Nanobody substitutions against the pyocin activator protein PrtN

The target is pyocin activator protein PrtN from Pseudomonadota: MECTTLKTVFLLMAQYDARAVIPIEWVARDFFSHLTADNLVRKISAGAIALPLVRMEDSVRSAKGISLLDLAAYIDRRVEAARKECRQLTGQGGR

The starting nanobody, numbered sequentially rather than by an antibody scheme: QVQLQESGGGLVQAGGSLRLSCKASGITLSDFYVTWYRQAPGKERELVALIDPDSETETVDSVKGRFTISRDNVQNTVYLEMNNLKPEDTAVYYCNALSVLTYVAYWGQGTQVTVSS

A model of the two together, with the target as the first chain:
Amino acid sequence: MECTTLKTVFLLMAQYDARAVIPIEWVARDFFSHLTADNLVRKISAGAIALPLVRMEDSVRSAKGISLLDLAAYIDRRVEAARKECRQLTGQGGR
Amino acid sequence: QVQLQESGGGLVQAGGSLRLSCKASGITLSDFYVTWYRQAPGKERELVALIDPDSETETVDSVKGRFTISRDNVQNTVYLEMNNLKPEDTAVYYCNALSVLTYVAYWGQGTQVTVSS
């Protein structure tokens, strides 16, 4: 079940000047700095990263990007997973 | 045909108030993230405030408490109420609408706000 907070959408809209689809090279640079854009595409295509990939045309060499709204939802999911792990490691999830 | 039309700008003295309007035709703004941006001379455009389809809002810290974004679905209009205006608020103000359904974005042509000291 996806949950996108307004704060994440707000921050991404500020960072990307309300661009609806963010170029994959920018997503890699800004959120996957350990990956090249090609490696990010490969991981998305393999299902290892749960982000819908937008292709601008039906070519392998087509420009690729990520919807701003889908990126916001992905960030929120990653943050919630990190919060859950933190609770488990500190014993807070058990009460 | 989709159009966003900003209005309500003008010249005002510091400490004064203005209410900007972003009226839409060809789309229903209640289905959009609607954002106000501003661009001062010689500066990059910056985000000011956002209202989502559920009418939840965010504003940047520099205008928090002074600016309020709101929506009137009957008029298909989003407002930016600006109070306690300062000379640094001088800019062209633009509205932007981003569809949650189609990911298409629309921009208005802007309205000038000038705050004299």

All structures and binding effects described here are computed, and none has been measured.

1. The starting nanobody is the first template. Its Leu50 in CDR2 rests against target Leu6 and Phe10, and its Tyr103 in CDR3 against target Ser67 and Leu69. Is L50Y/Y103E tolerated without loss of affinity? Prediction: No, affinity is lost. The candidate has no reliable pose. Crowding at position 50 or a charge beside the target's leucine could be responsible.

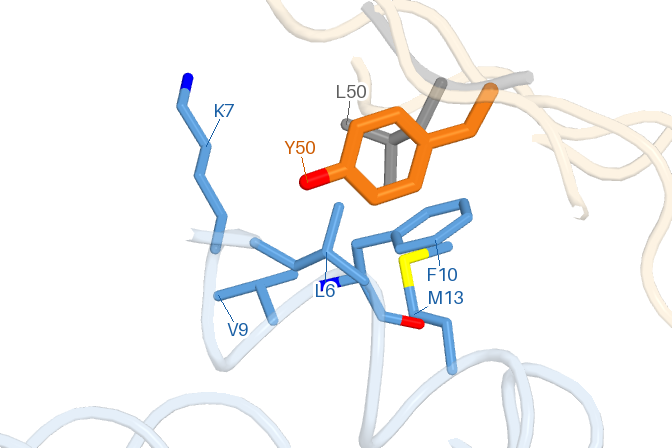
L50Y is shown near target Leu6, Val9, Phe10 and Met13, with the old side chain gray, the new one orange and target residues blue. Throughout, dashed lines are the polar contacts of just the one model drawn; the discussion ignores those that don't recur across predictions.

2. Binder Leu98 in CDR3 lies against target Met13 and Ala20. Where does the L98W variant land relative to the template? Prediction: Below it. No dependable binding arrangement emerges. The rigid tryptophan ring is probably too large for the space that leucine fills.

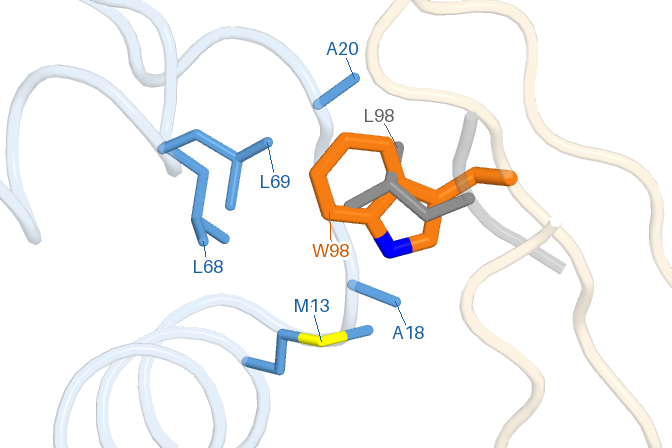
L98W is shown with target Met13, Ala18, Ala20, Leu68 and Leu69.

3. Binder Asp52 in CDR2 touches target Leu6, and Val100 in CDR3 touches target Leu69. Is D52E/V100I a good idea or a bad idea for binding? Prediction: Bad idea; binding drops. The complex cannot be modelled with confidence. Each substitution adds just one carbon, so there may be little spare room at one or both sites.

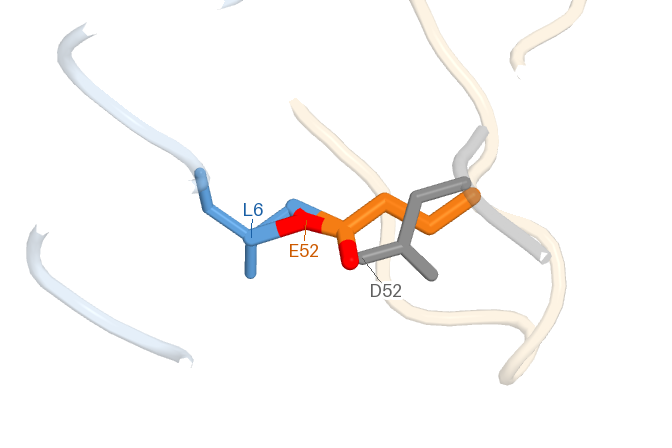
D52E is shown beside target Leu6.

4. Binder Tyr33 in CDR1 covers target Leu6, Val9 and Leu69, while Thr57 in CDR2 only grazes that Leu6. Is Y33W/T57V tolerated without loss of affinity? Prediction: No, the candidate loses affinity. Its placement on the target is uncertain. A larger ring at the well-engaged position 33 is a plausible cause, though the loss of threonine's hydroxyl could also matter.

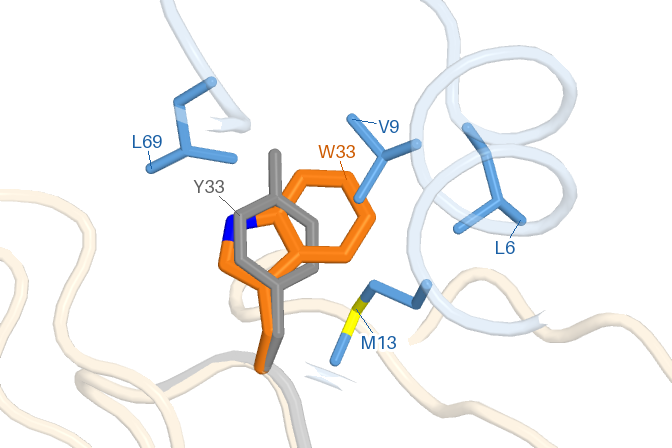
Y33W is shown among target Leu6, Val9, Met13 and Leu69.

5. Binder Thr35 in CDR1 brushes target Met13, and Glu58 in CDR2 lies along target Leu6 and Phe10. Where does T35Y/E58W land relative to the template? Prediction: Below it, with no trustworthy pose. Aromatic rings can suit a hydrophobic surface, but one or both of these may be too bulky to let the proteins meet.

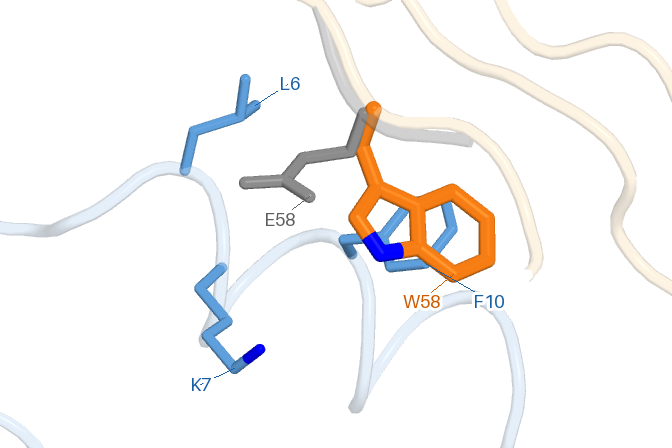
E58W, laid onto the earlier design's pose, is shown with target Leu6, Lys7 and Phe10.

6. Binder Asp52 meets target Leu6, and binder Leu98 meets target Met13 and Ala20. Would D52R/L98I be good or bad for binding? Prediction: Bad; binding weakens. The modelled position is again doubtful. Arginine brings length and a reversed charge, while isoleucine moves a branch closer to the backbone, and either might spoil the fit.

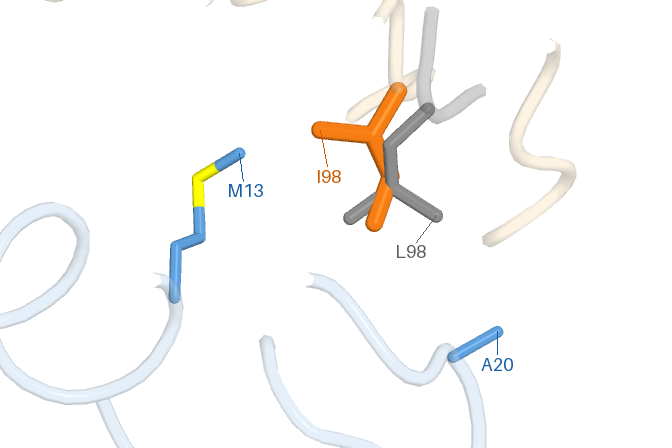
L98I is shown next to target Met13 and Ala20.

7. Binder Ala105 in CDR3 makes only glancing contact with Ala18, in a target loop. Is A105S tolerated without loss of affinity? Prediction: Yes, and affinity even improves. Ser105 forms a hydrogen bond to the backbone of target Ala18, and binder Asn96 now touches that residue too. A small hydroxyl-bearing side chain seems to suit the loop's exposed backbone. This candidate becomes the template.

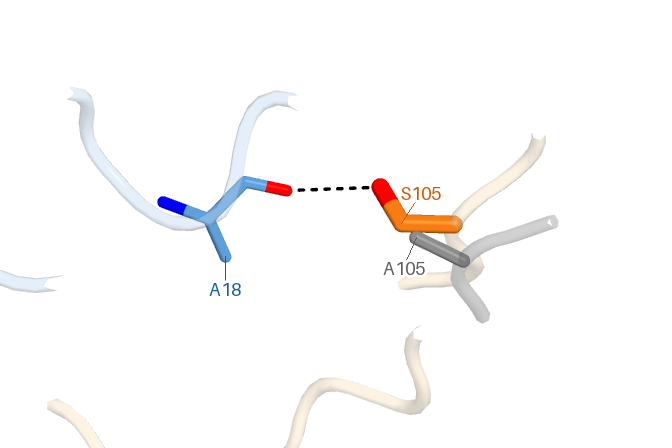
A105S is shown beside target Ala18.

8. In this template, binder Tyr33 contacts target Val9 and Leu69, and binder Leu50 contacts target Leu6 and Phe10. Where does the Y33F/L50F variant land? Prediction: Below the template. It finds no convincing pose. This is the second weaker candidate with a ring at position 50, which hints at crowding, but the missing hydroxyl at position 33 cannot be ruled out.

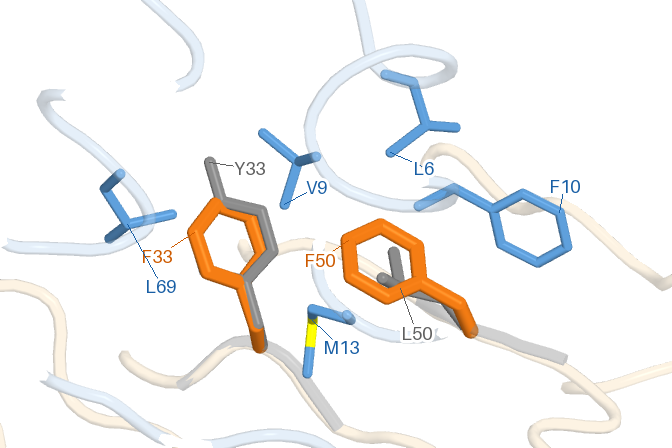
L50F and Y33F are shown with target Leu6, Val9, Phe10, Met13 and Leu69.

9. Binder Leu50 sits against Leu6 and Phe10, which are a turn apart on a target helix. L50W on its own: good idea or bad idea for binding? Prediction: Bad idea; binding drops sharply. The pose is unreliable, and this time a single substitution is responsible. Together with the tyrosine and phenylalanine candidates, this suggests that an aromatic ring does not fit against the helix here.

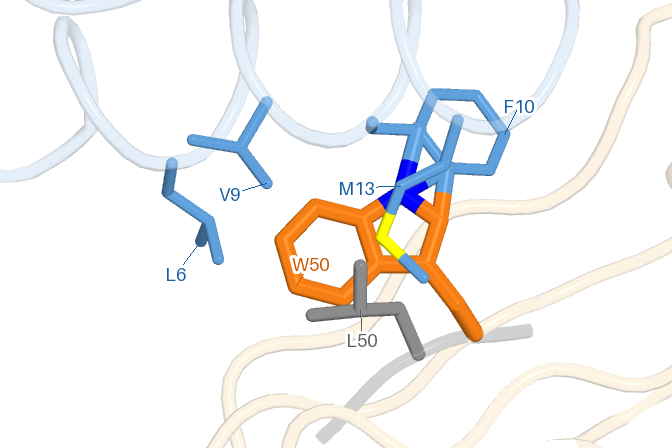
L50W is shown facing target Leu6, Val9, Phe10 and Met13.

10. Binder Ser105 is hydrogen-bonded to the backbone of target Ala18. Is S105T tolerated without loss of affinity? Prediction: Yes, with affinity about unchanged. Thr105 gives up the hydrogen bond and leans on target Ala20 instead. The new contact may compensate, so the bond itself does not appear essential. The template keeps serine.

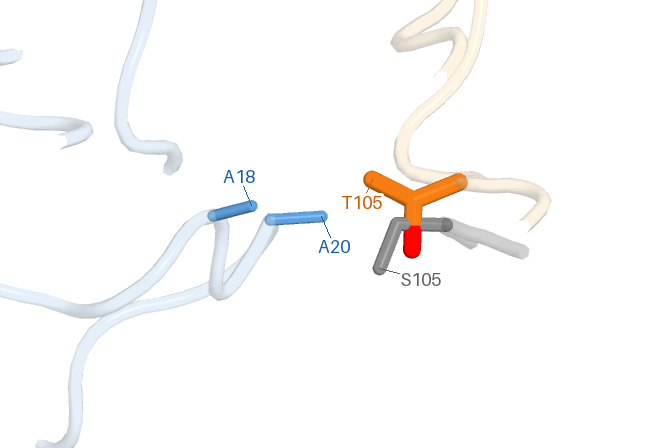
S105T is shown with target Ala18 and Ala20.

11. Binder Asp52 touches target Leu6, and binder Tyr103 now lies against target Val21 and Val54. Where does D52N/Y103L land relative to the template? Prediction: Above it. Asn52 keeps the Leu6 contact, while Leu103 touches Val21 alone. Removing a charge beside the target's leucine without adding length may help, as may matching an aliphatic side chain to its valine. The effects cannot be separated, and both substitutions enter the template.

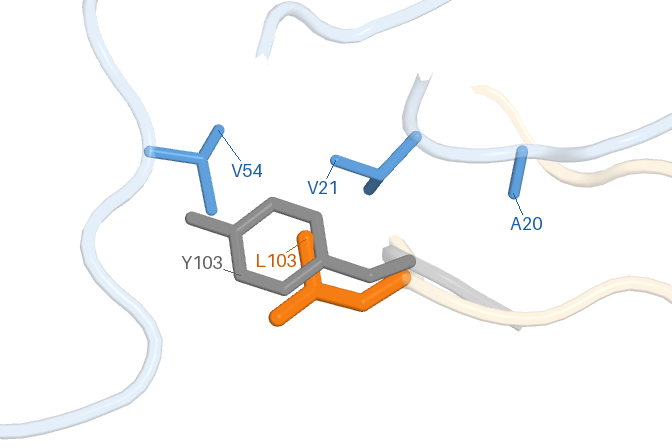
Y103L is shown near target Ala20, Val21 and Val54.

12. Binder Glu58 runs along target Leu6 and Phe10, and Asn96 in CDR3 touches target Ala18. Is E58I/N96Y a good or a bad idea for binding? Prediction: A bad one; affinity falls. Ile58 adds a contact with target Lys7, and Tyr96 hydrogen-bonds to the Ala18 backbone. Binder Tyr33 reaches target Met13 and binder Leu103 reaches target Ser67, but the binder loses both the Ser105 hydrogen bond and the Thr35 contact with Met13. Tyrosine may displace serine at the loop, or an acid may be preferable near the target's lysine.

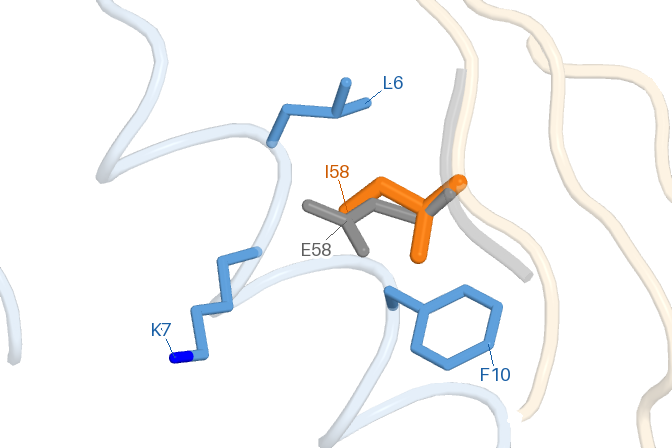
E58I is shown with target Leu6, Lys7 and Phe10.

13. Binder Glu56 and Thr57, both in CDR2, only skim target Leu6. Is E56Y/T57M tolerated without loss of affinity? Prediction: No, a great deal of affinity is lost. Tyr56 settles against target Cys3 and Leu6, while Met57 makes no lasting contact. Binder Leu50 and Glu58 lose touch with Leu6, and binder Leu98 with target Leu69. The new contacts at the edge appear to come at the expense of central ones.

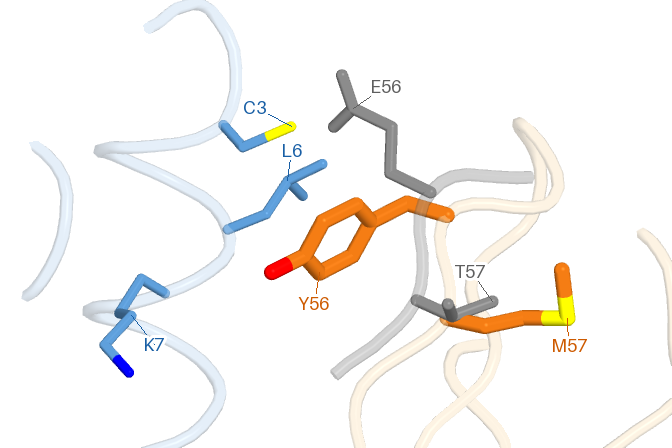
E56Y and T57M are shown near target Cys3, Leu6 and Lys7.

14. Binder Leu50 contacts target Leu6 and Phe10, and binder Val100 contacts target Leu69. Where does L50I/V100L land relative to the template? Prediction: Below it. Both new residues keep the same partners, and binder Tyr33 even gains target Leu6, so the contacts do not explain the decline. Exact side-chain shape may matter at one or both positions.

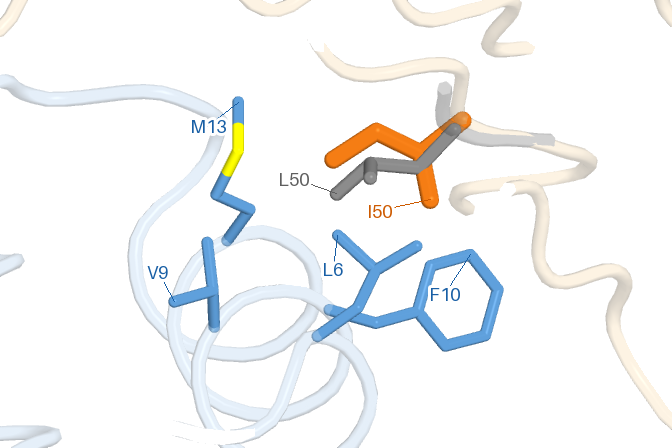
L50I is shown with target Leu6, Val9, Phe10 and Met13.

15. Binder Val34 in CDR1 has no stable contact with the target, Glu56 grazes target Leu6, and Val104 in CDR3 grazes target Ala20. V34T/E56D/V104G: good idea or bad idea for binding? Prediction: Good idea; affinity rises. Thr34, Asp56 and Gly104 are no more engaged than the residues they replace, leaving the gain unexplained by contacts. An effect on the binder's loop shapes is possible. All three substitutions pass into the template.

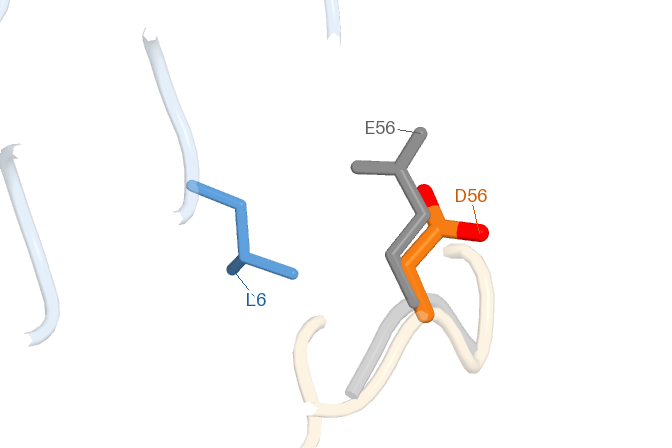
E56D is shown beside target Leu6.

16. Binder Thr35 presses against target Met13 in this template, and Ser99 in CDR3 lightly touches target Leu69. Is T35S/S99G tolerated without loss of affinity? Prediction: Yes, and affinity improves as well. Ser35 only brushes Met13 and Gly99 stays marginal, but binder Leu50 now also reaches target Val9 and Met13. Trimming side chains may let the helix settle more closely against that leucine. The pair is carried forward in the template.

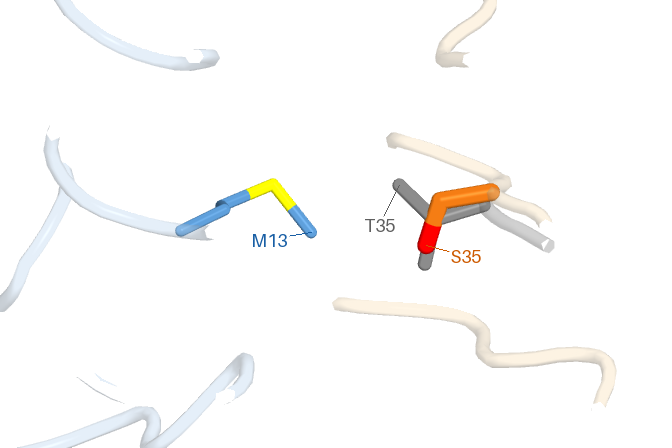
T35S is shown next to target Met13.

17. Binder Leu98 touches target Met13, Ala20 and Leu69, and binder Ser105 hydrogen-bonds to the backbone of target Ala18. Where does L98M/S105V land relative to the template? Prediction: Below it. Met98 keeps leucine's partners and adds target Ala18 and Leu68, while Val105 trades the hydrogen bond for contact with Ala20. Threonine made that trade without harm, so the cause may instead be the complete absence of a hydroxyl, or methionine's greater length and flexibility.

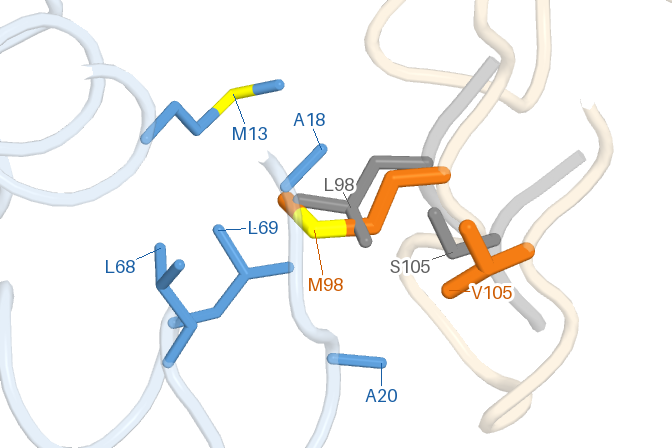
L98M and S105V are shown with target Met13, Ala18, Ala20, Leu68 and Leu69.

18. Binder Gly104 is only just in contact with target Ala20. Would G104R be good or bad for binding? Prediction: Neither, really. Binding holds steady. Arg104 is equally peripheral, which suggests that its long, charged side chain points toward solvent. Glycine stays in the template.

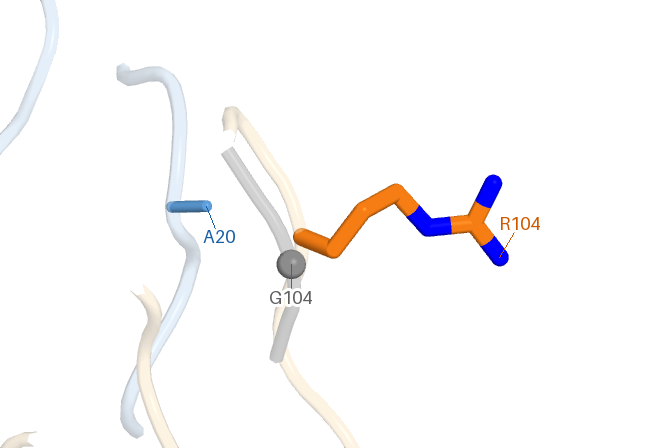
G104R is shown near target Ala20.

19. Binder Ser105 holds its hydrogen bond to the backbone of target Ala18. Is S105P tolerated without loss of affinity? Prediction: No, affinity is lost. Pro105 touches Ala18 without bonding to it. In the binder, Leu98 also parts from target Leu69, Leu103 from target Val21, and framework Trp107 from target Ala18. Proline's constrained backbone probably distorts CDR3, spreading the cost beyond its own position.

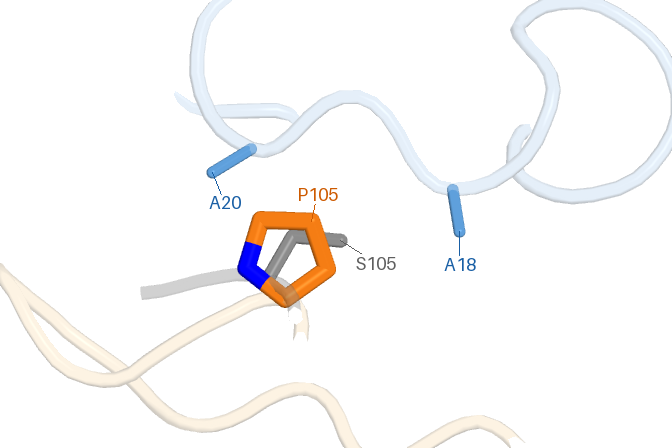
S105P is shown with target Ala18 and Ala20.

The best design overall is candidate 16, which carries V34T/T35S/D52N/E56D/S99G/Y103L/V104G/A105S. It is predicted to bind far better than the starting nanobody, and its interface is modelled with confidence.

Its sequence is: QVQLQESGGGLVQAGGSLRLSCKASGITLSDFYTSWYRQAPGKERELVALINPDSDTETVDSVKGRFTISRDNVQNTVYLEMNNLKPEDTAVYYCNALGVLTLGSYWGQGTQVTVSS

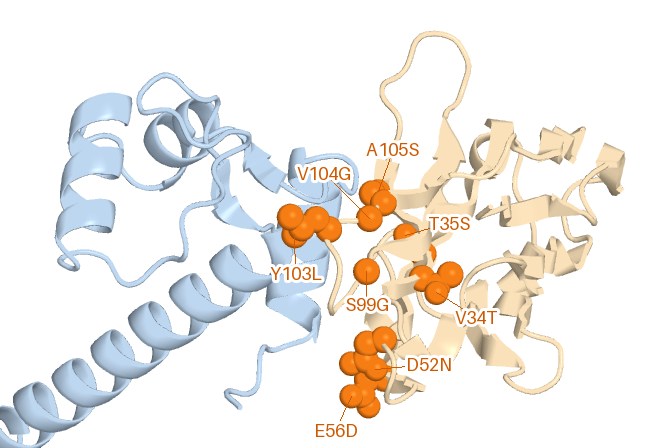
The whole final complex is shown with the target in pale blue, the binder in pale orange and the side chains that differ from the start as orange spheres.

What does PrtN want from a binder? The predictions favor close, mostly hydrophobic coverage of the target helix bearing Leu6, Val9, Phe10 and Met13. Binder Leu50 spans this face, supported by framework Leu47, Tyr33 and the short, neutral Asn52, while Glu58 adds a salt bridge to target Lys7. In CDR3, modest aliphatic side chains are favored: Leu98 against target Met13, Ala20 and Leu69, Val100 against Leu69, and Leu103 against target Val21 and Val54.

The target loop at Asp17 and Ala18 takes polar partners. Binder Arg45 forms a salt bridge with Asp17, binder Tyr37 hydrogen-bonds to the backbone of target Met13 and Ala18, and binder Trp107 lies against the loop, though none of these framework residues was varied. Serine or threonine suits binder position 105, and position 104 accepts either glycine or arginine. Smaller residues at binder positions 35, 56 and 99 are favored too, but only as parts of combined substitutions.

The predictions argue most directly against tryptophan at binder positions 50 and 98 and proline at 105. Paired substitutions also caution against other rings at 50, longer side chains at 52 and 100, and added bulk at 33, 35 and 56 to 58. Extra contacts are a poor guide here, since several candidates gain them and are still predicted to bind more weakly.